The target is a DUF2188 domain-containing protein from Luteimonas.

Target sequence: MERTLIAVEPDNPGWQVRIDNYQVARNVERSVAIECATEMARDCHASIGVPTGVRVRMRCGDNVLVGACG

Starting binder sequence: MTRVERRLARGIRRMQRLFAEYNATELTRKNVRRFRRRKNRLHKVLRRLKKELLRRGIGRELIFQLLLPHFIFSWVIRKALQ

Predicted starting complex, target first:
């Protein structure tokens, strides 16, 4: 079973949070987006029981896994 | 694709469209509560279809496709009502 990833990505403007085909936050500061995604990953794991994680897409294009539940 | 699977797929698409409508609407507490009611009504139908899939022993992936959209929309609505 694959890890469900909540993505923190640059947007225009600011930053966004996405999961699957859903945008759950937009036009926020990066730290706010990371906090949002982290809370969501925790709540998703607690609610559904699936492994979750937070992936941040850096400005250089790299992806960094910054948190995981399960 | 079975009849139950087709109905579930349609229901999931309806949930996606409802969330898209939510994102396109200027939100008040009243509107958010109305969206919550609409989401809950749709999910009730999807839950019945989920039970039928479980009884038939059909794929966990379809059940996850139901659970995730409901979780996402519920989570967003909860934050909006805080």
């Amino acid at each position: 079973m694959e890890r469900t990833l909540i993505a923190v990505e640059p947007d225009n403007p600011g930053w966004q949070v996405r999961i699957d085909n859903y945008q759950v936050a937009r036009n926020v500061e990066r730290s706010v987006a990371i906090e949002c995604a982290t809370e969501m990953a925790r709540d998703c794991h607690a609610s559904i029981g699936v492994p979750t994680g937070v992936r941040v897409r850096m400005r250089c294009g790299d992806n960094v896994l910054v948190g995981a539940c399960g | 694709m079975t009849r139950v699977e087709r109905r579930l797929a349609r229901g999931i698409r309806r949930m996606q469209r409802l969330f898209a409508e939510y994102n396109a609407t200027e939100l008040t507490r009243k509107n958010v509560r109305r969206f919550r009611r609409r989401k809950n009504r749709l999910h009730k139908v999807l839950r019945r279809l989920k039970k039928e899939l479980l009884r038939r022993g059909i794929g966990r992936e379809l059940i996850f496709q139901l659970l995730l959209p409901h979780f996402i929309f519920s989570w967003v609505i909860r934050k909006a009502l805080q």

All structures and changes in binding described here are computed predictions, not measurements.

## Round 1: N23T

N23T leaves predicted binding about the same. Binder N23, in helix 1, only grazes target Q23, and threonine does likewise, so the swap of small polar side chains seems to have little at stake. The starting design remains the incumbent.

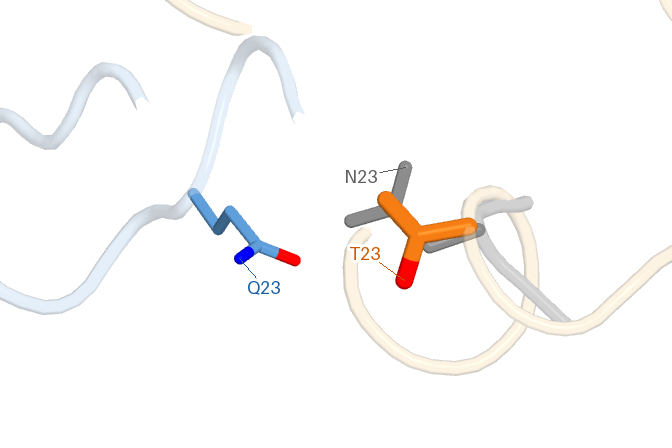
N23T beside target Q23, with the old side chain in gray, the new one in orange and the target in blue. Throughout, dashed lines are the polar contacts of just the one model drawn; the text counts only contacts that most of the models share.

## Round 2: L67Y/F71N

The L67Y/F71N variant is predicted to bind far worse and is dropped. In the incumbent's helix 3, L67 rests against target I48, while F71 covers target M40, D43, C44, S47 and I48. The variant cannot be placed reliably on the target. A small, polar asparagine probably covers that largely nonpolar patch poorly, though the bulkier tyrosine may share the blame.

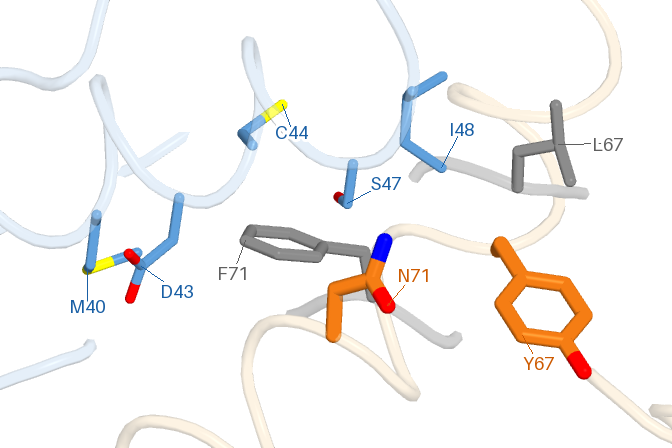
F71N and L67Y with target M40, D43, C44, S47 and I48.

## Round 3: R17E

With R17E, predicted affinity is essentially unchanged. Neither side chain at this helix 1 position makes lasting contact with the target, which may be why reversing the charge is tolerated. Binder Q16 stops packing against target Y22, at no evident cost. The mutation is not kept.

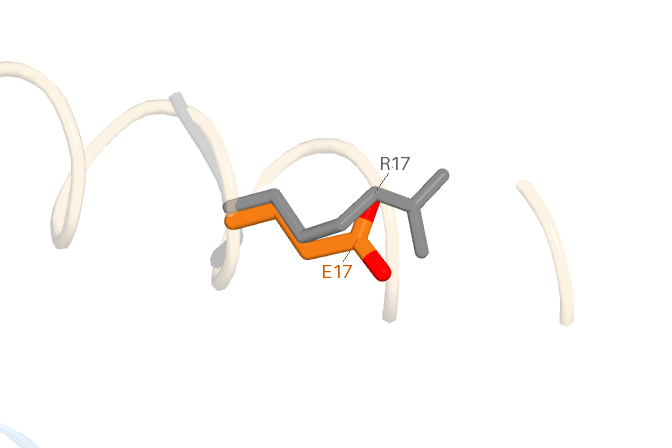
R17E, with no target residue near enough to be drawn.

## Round 4: Q16M/W75V

Q16M/W75V is predicted to impair binding severely, so the incumbent stays. Binder Q16 lies against target Y22, while binder W75 spans target C36, E39, M40 and D43 and hydrogen-bonds to that aspartate. No dependable bound arrangement emerges for the variant. Valine has neither the indole's reach nor its hydrogen-bond donor, making W75V the likelier cause, although its effect is not separated from that of Q16M.

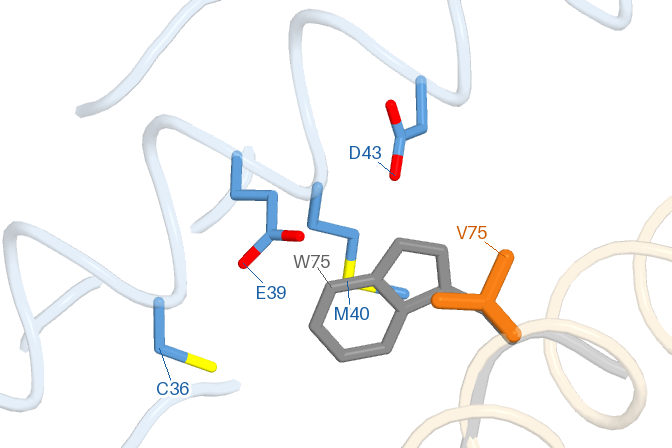
W75V, with the variant laid onto the earlier design's pose, beside target C36, E39, M40 and D43.

## Round 5: F19V/F64M

Predicted binding is much weaker with F19V/F64M, and the pair is discarded. Binder V19 still meets target Y22, as F19 does, but binder M64 fails to keep the contact that F64 makes with target V50. Removing two aromatic rings plausibly thins the packing at both sites, and either loss could dominate.

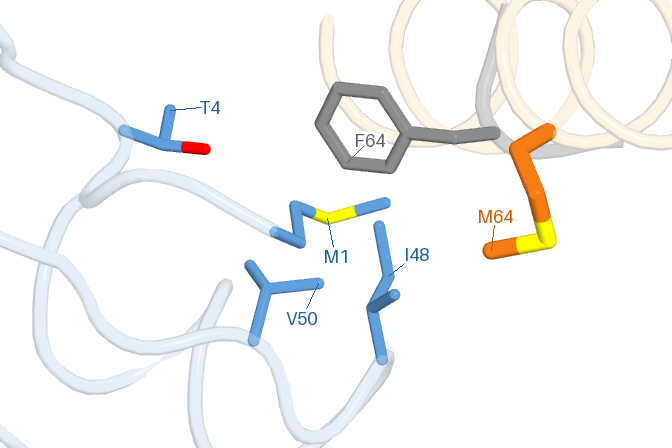
F64M with target M1, T4, I48 and V50.

## Round 6: I72V

I72V makes no appreciable difference to predicted binding. Though a carbon shorter, valine touches the same target residues: I19, Y22 and M40. Binder L68 also gains contact with target I19 and D20, and binder W75 with target V24. These additions bring no clear advantage, and the incumbent stands.

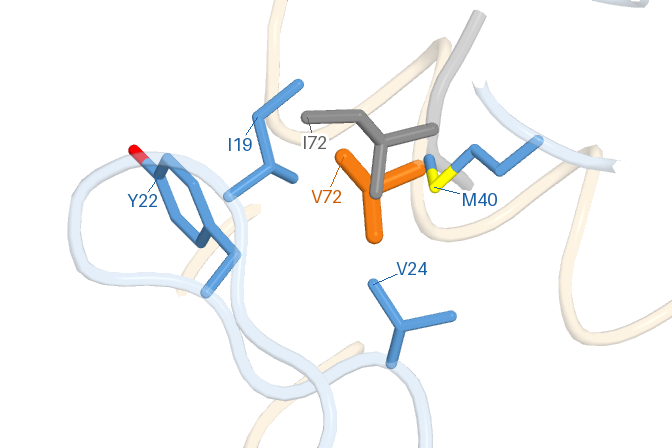
I72V among target I19, Y22, V24 and M40.

## Round 7: F19Y/I72V

F19Y/I72V is predicted to bind better and becomes the incumbent. Binder Y19 keeps the ring contact with target Y22 and adds a hydrogen bond to the backbone of target Q23. Binder V72 touches target Y22 and M40 but here misses I19. Meanwhile, binder Q16 gains a hydrogen bond to target Y22, and binder L68 reaches target I19 and D20.

Because I72V alone is neutral, the gain probably comes from F19Y, possibly in cooperation with the valine. Tyrosine seems to suit a site that offers an aromatic ring next to an accessible backbone.

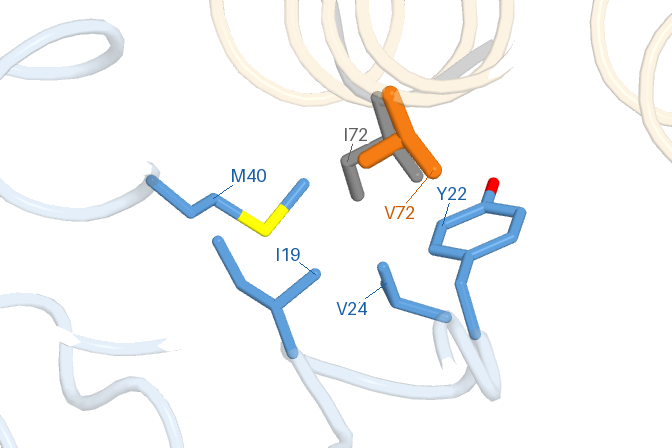
The I72V mutation of this pair, with target I19, Y22, V24 and M40.

## Round 8: H43Y

The modelled interface deteriorates sharply with H43Y, which is not kept. Binder H43, in helix 2, has no stable target contact, whereas tyrosine hydrogen-bonds to target S47. Binder K50 also bonds to that serine's backbone, and binder F64 picks up target T4 and I19. However, binder Q16 and Y19 both lose their packing against target Y22, and the Y19 bond to target Q23 disappears. The binder appears to shift toward its new contacts at the expense of more valuable ones on helix 1.

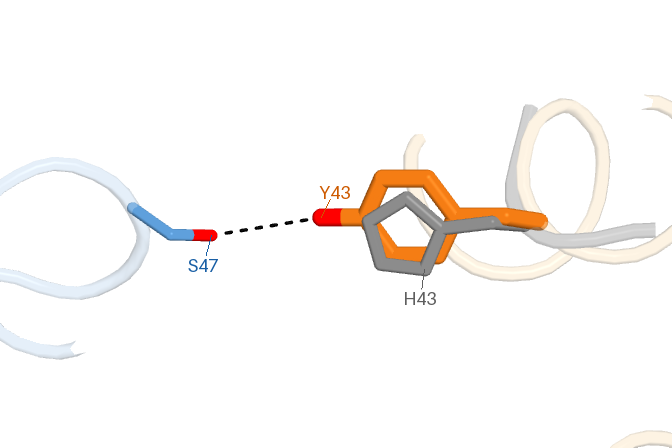
H43Y near target S47, with the old binder laid onto the new pose.

## Round 9: F71W

Predicted affinity is higher with F71W, and the mutation is carried forward. Tryptophan keeps the phenylalanine's packing against target M40, D43, C44 and I48, and turns the contact with target S47 into a hydrogen bond. An indole plausibly suits this nonpolar patch with a hydroxyl at its edge.

Elsewhere, binder E61, F64 and K79 gain packing against target M1, C44 and E39, respectively. Binder L67 leaves target I48, and the salt bridge from binder R78 to target D43 is lost, suggesting that it is dispensable.

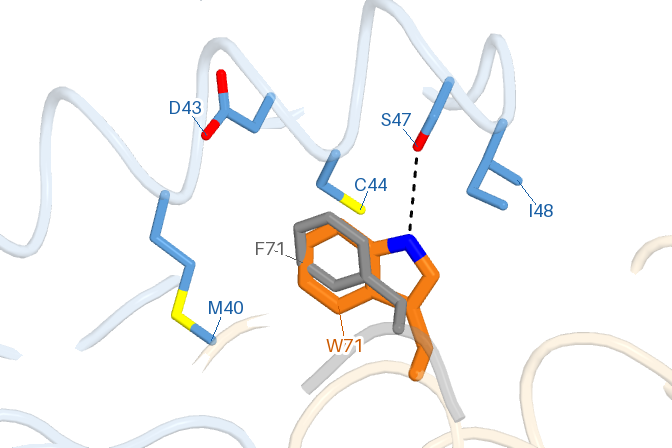
F71W against target M40, D43, C44, S47 and I48.

## Round 10: F64L/V76F

F64L/V76F is predicted to bind much worse and is set aside. In the incumbent, F64 lies against target C44, I48 and V50, while V76 just brushes target V24. The variant's placement is too uncertain to assign contacts. Leucine may underfill the first site, or phenylalanine may crowd the second.

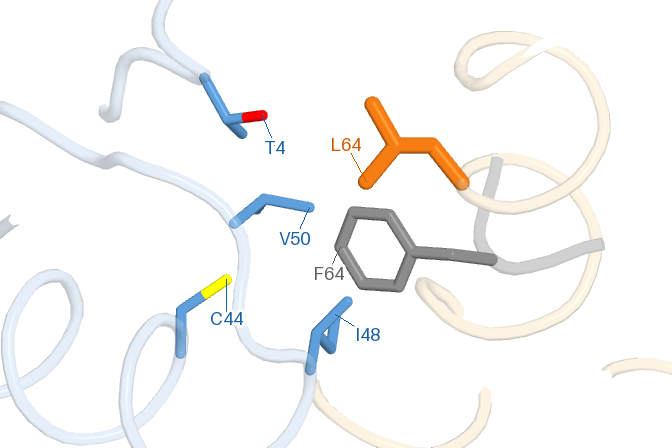
F64L with target T4, C44, I48 and V50.

## Round 11: E61D

With E61D, predicted binding is far weaker, and the incumbent keeps its glutamate. Both side chains carry the same charge and both touch target M1 from helix 3. Aspartate is one carbon shorter, but the contacts do not explain so large a loss.

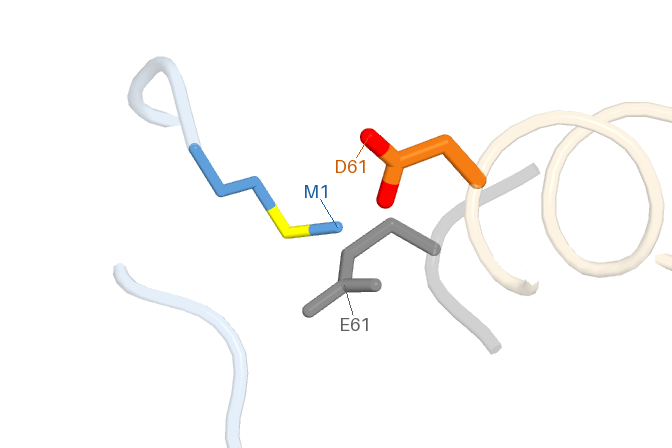
E61D beside target M1.

## Round 12: N23R

N23R is predicted to impair binding and is not adopted. Where asparagine only skims target Q23, arginine hydrogen-bonds to the backbone of target V24. It also brings a positive charge close to target R26, and that repulsion may outweigh the new bond.

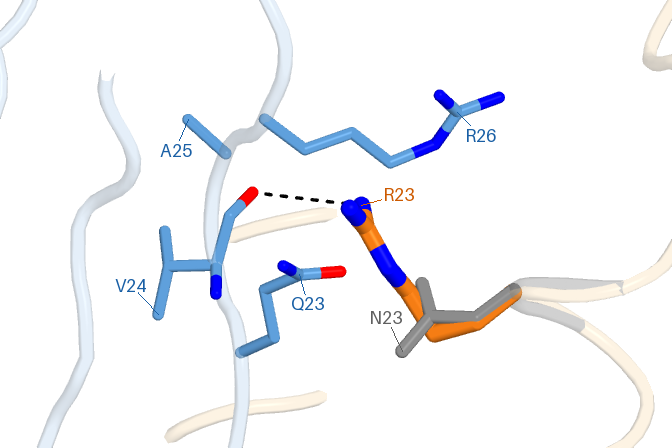
N23R with target Q23, V24, A25 and R26.

## Round 13: Y19W/W75F

Predicted affinity is much lower for Y19W/W75F, so the incumbent holds. Binder W19 still touches target Y22 but lacks the tyrosine's bond to the target Q23 backbone. Binder F75 retains target V24, C36, E39 and M40, yet loses both packing and hydrogen bonding with target D43.

Binder Q16 and F64 also lose packing against target Y22 and C44, respectively, and binder W71 loses its bond to target S47. Renewed contacts from binder V76 to target V24 and binder R78 to target D43 do not compensate. Aromatic character alone appears insufficient at one or both mutated positions.

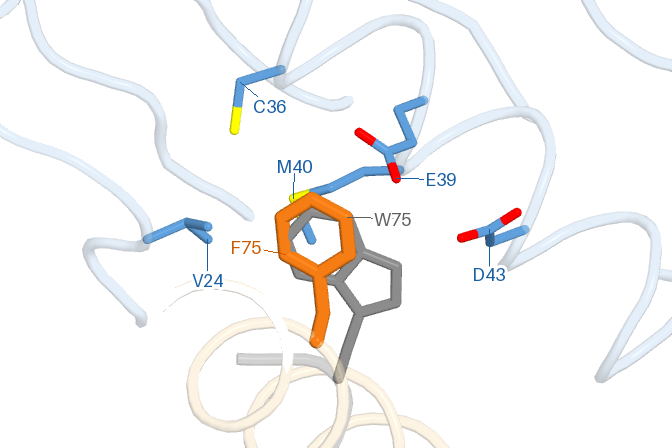
W75F with target V24, C36, E39, M40 and D43.

## Round 14: L27H/P69V

The modelled interface improves with L27H/P69V, and both mutations join the incumbent. Binder position 27, in a loop, has no consistent target contact before or after, and binder V69 touches target Y22 as the proline does. The differences lie elsewhere: binder N23 bonds to the target Q23 backbone, binder L67 regains target I48, and binder W71 adds packing against target S47. Binder E61 lets go of target M1, and binder F64 of target C44 and I48.

Replacing proline restores a backbone NH and may let helix 3 settle more favorably, but a contribution from L27H cannot be excluded.

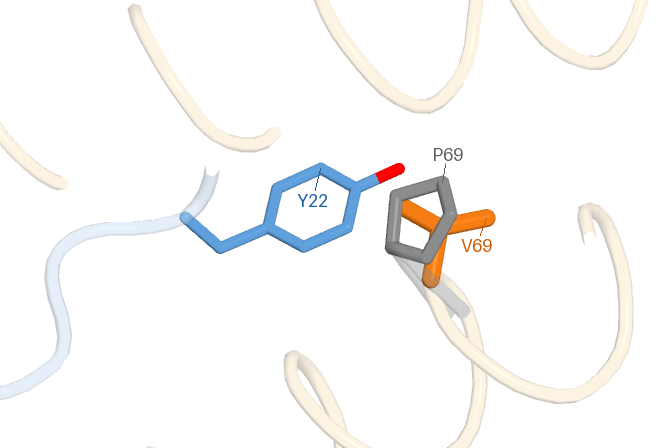
P69V beside target Y22.

## Round 15: Y19F/L67D

Y19F/L67D weakens predicted binding and is dropped. Binder F19 stays against target Y22 but, lacking the hydroxyl, loses the bond to the target Q23 backbone. Binder D67 gives up the leucine's contact with target I48, a poor partner for a charged group. Either loss could account for the result, which comes despite added contact between binder W75 and target V24.

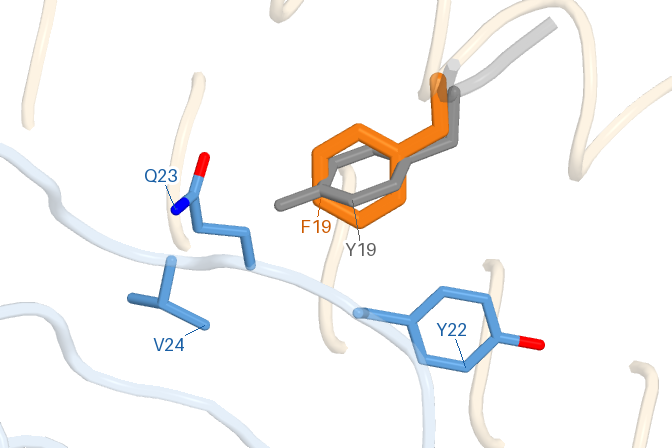
Y19F with target Y22, Q23 and V24.

## Round 16: N23T/K79N

N23T/K79N is predicted to bind about as well as the incumbent, which stays. Neither new side chain engages the target consistently, so binder N23's bond to the target Q23 backbone and binder K79's salt bridge to target E39 both vanish. Binder W71 leaves target S47 and hydrogen-bonds to target D43, while binder L68 replaces V72 against target I19. The lost polar links may be worth little, or these rearrangements may offset them.

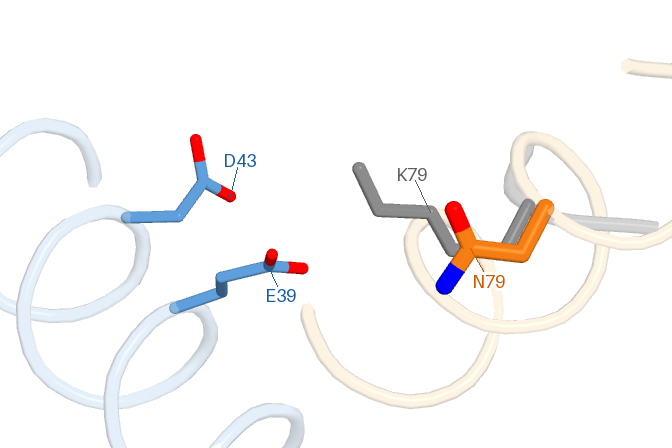
K79N near target E39 and D43.

## The resulting design

The best design overall carries F19Y/L27H/P69V/F71W/I72V. It is predicted to bind far better than the starting design, and its interface is modelled with confidence.

Final binder sequence: MTRVERRLARGIRRMQRLYAEYNATEHTRKNVRRFRRRKNRLHKVLRRLKKELLRRGIGRELIFQLLLVHWVFSWVIRKALQ

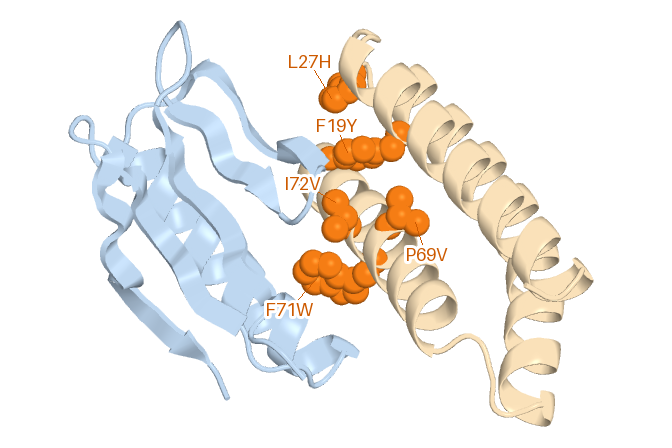
The final complex, with the target in pale blue, the binder in pale orange and side chains that differ from the start as orange spheres.

## What this target wants from a binder

The predictions favor aromatic side chains that combine packing with a well-placed hydrogen bond. Tryptophans at binder positions 71 and 75 cover the target helix around M40 and bond to target S47 and D43, respectively. Tyrosine at binder position 19 rests against target Y22 and bonds to the target Q23 backbone.

Around these, the models favor nonpolar support: binder L68, V69 and V72 around target Y22, binder L67 at target I48, and binder V76 at target V24. Isoleucine also serves at binder position 72 in the starting design, and V69 is tested only alongside H27. Binder E61 and F64 are worth keeping despite having no final contacts, since variants replacing them are predicted to bind far worse, though F64 is never changed alone. The salt bridges from binder R78 and K79 appear less important.

The predictions argue against small side chains at binder positions 71 and 75, aspartate at 67, and removal of the hydrogen bonds at 19 and 75, all on the evidence of paired mutations. Single mutations disfavor arginine at binder position 23, near target R26, and tyrosine at binder position 43, where a new hydrogen bond comes with lost packing around target Y22.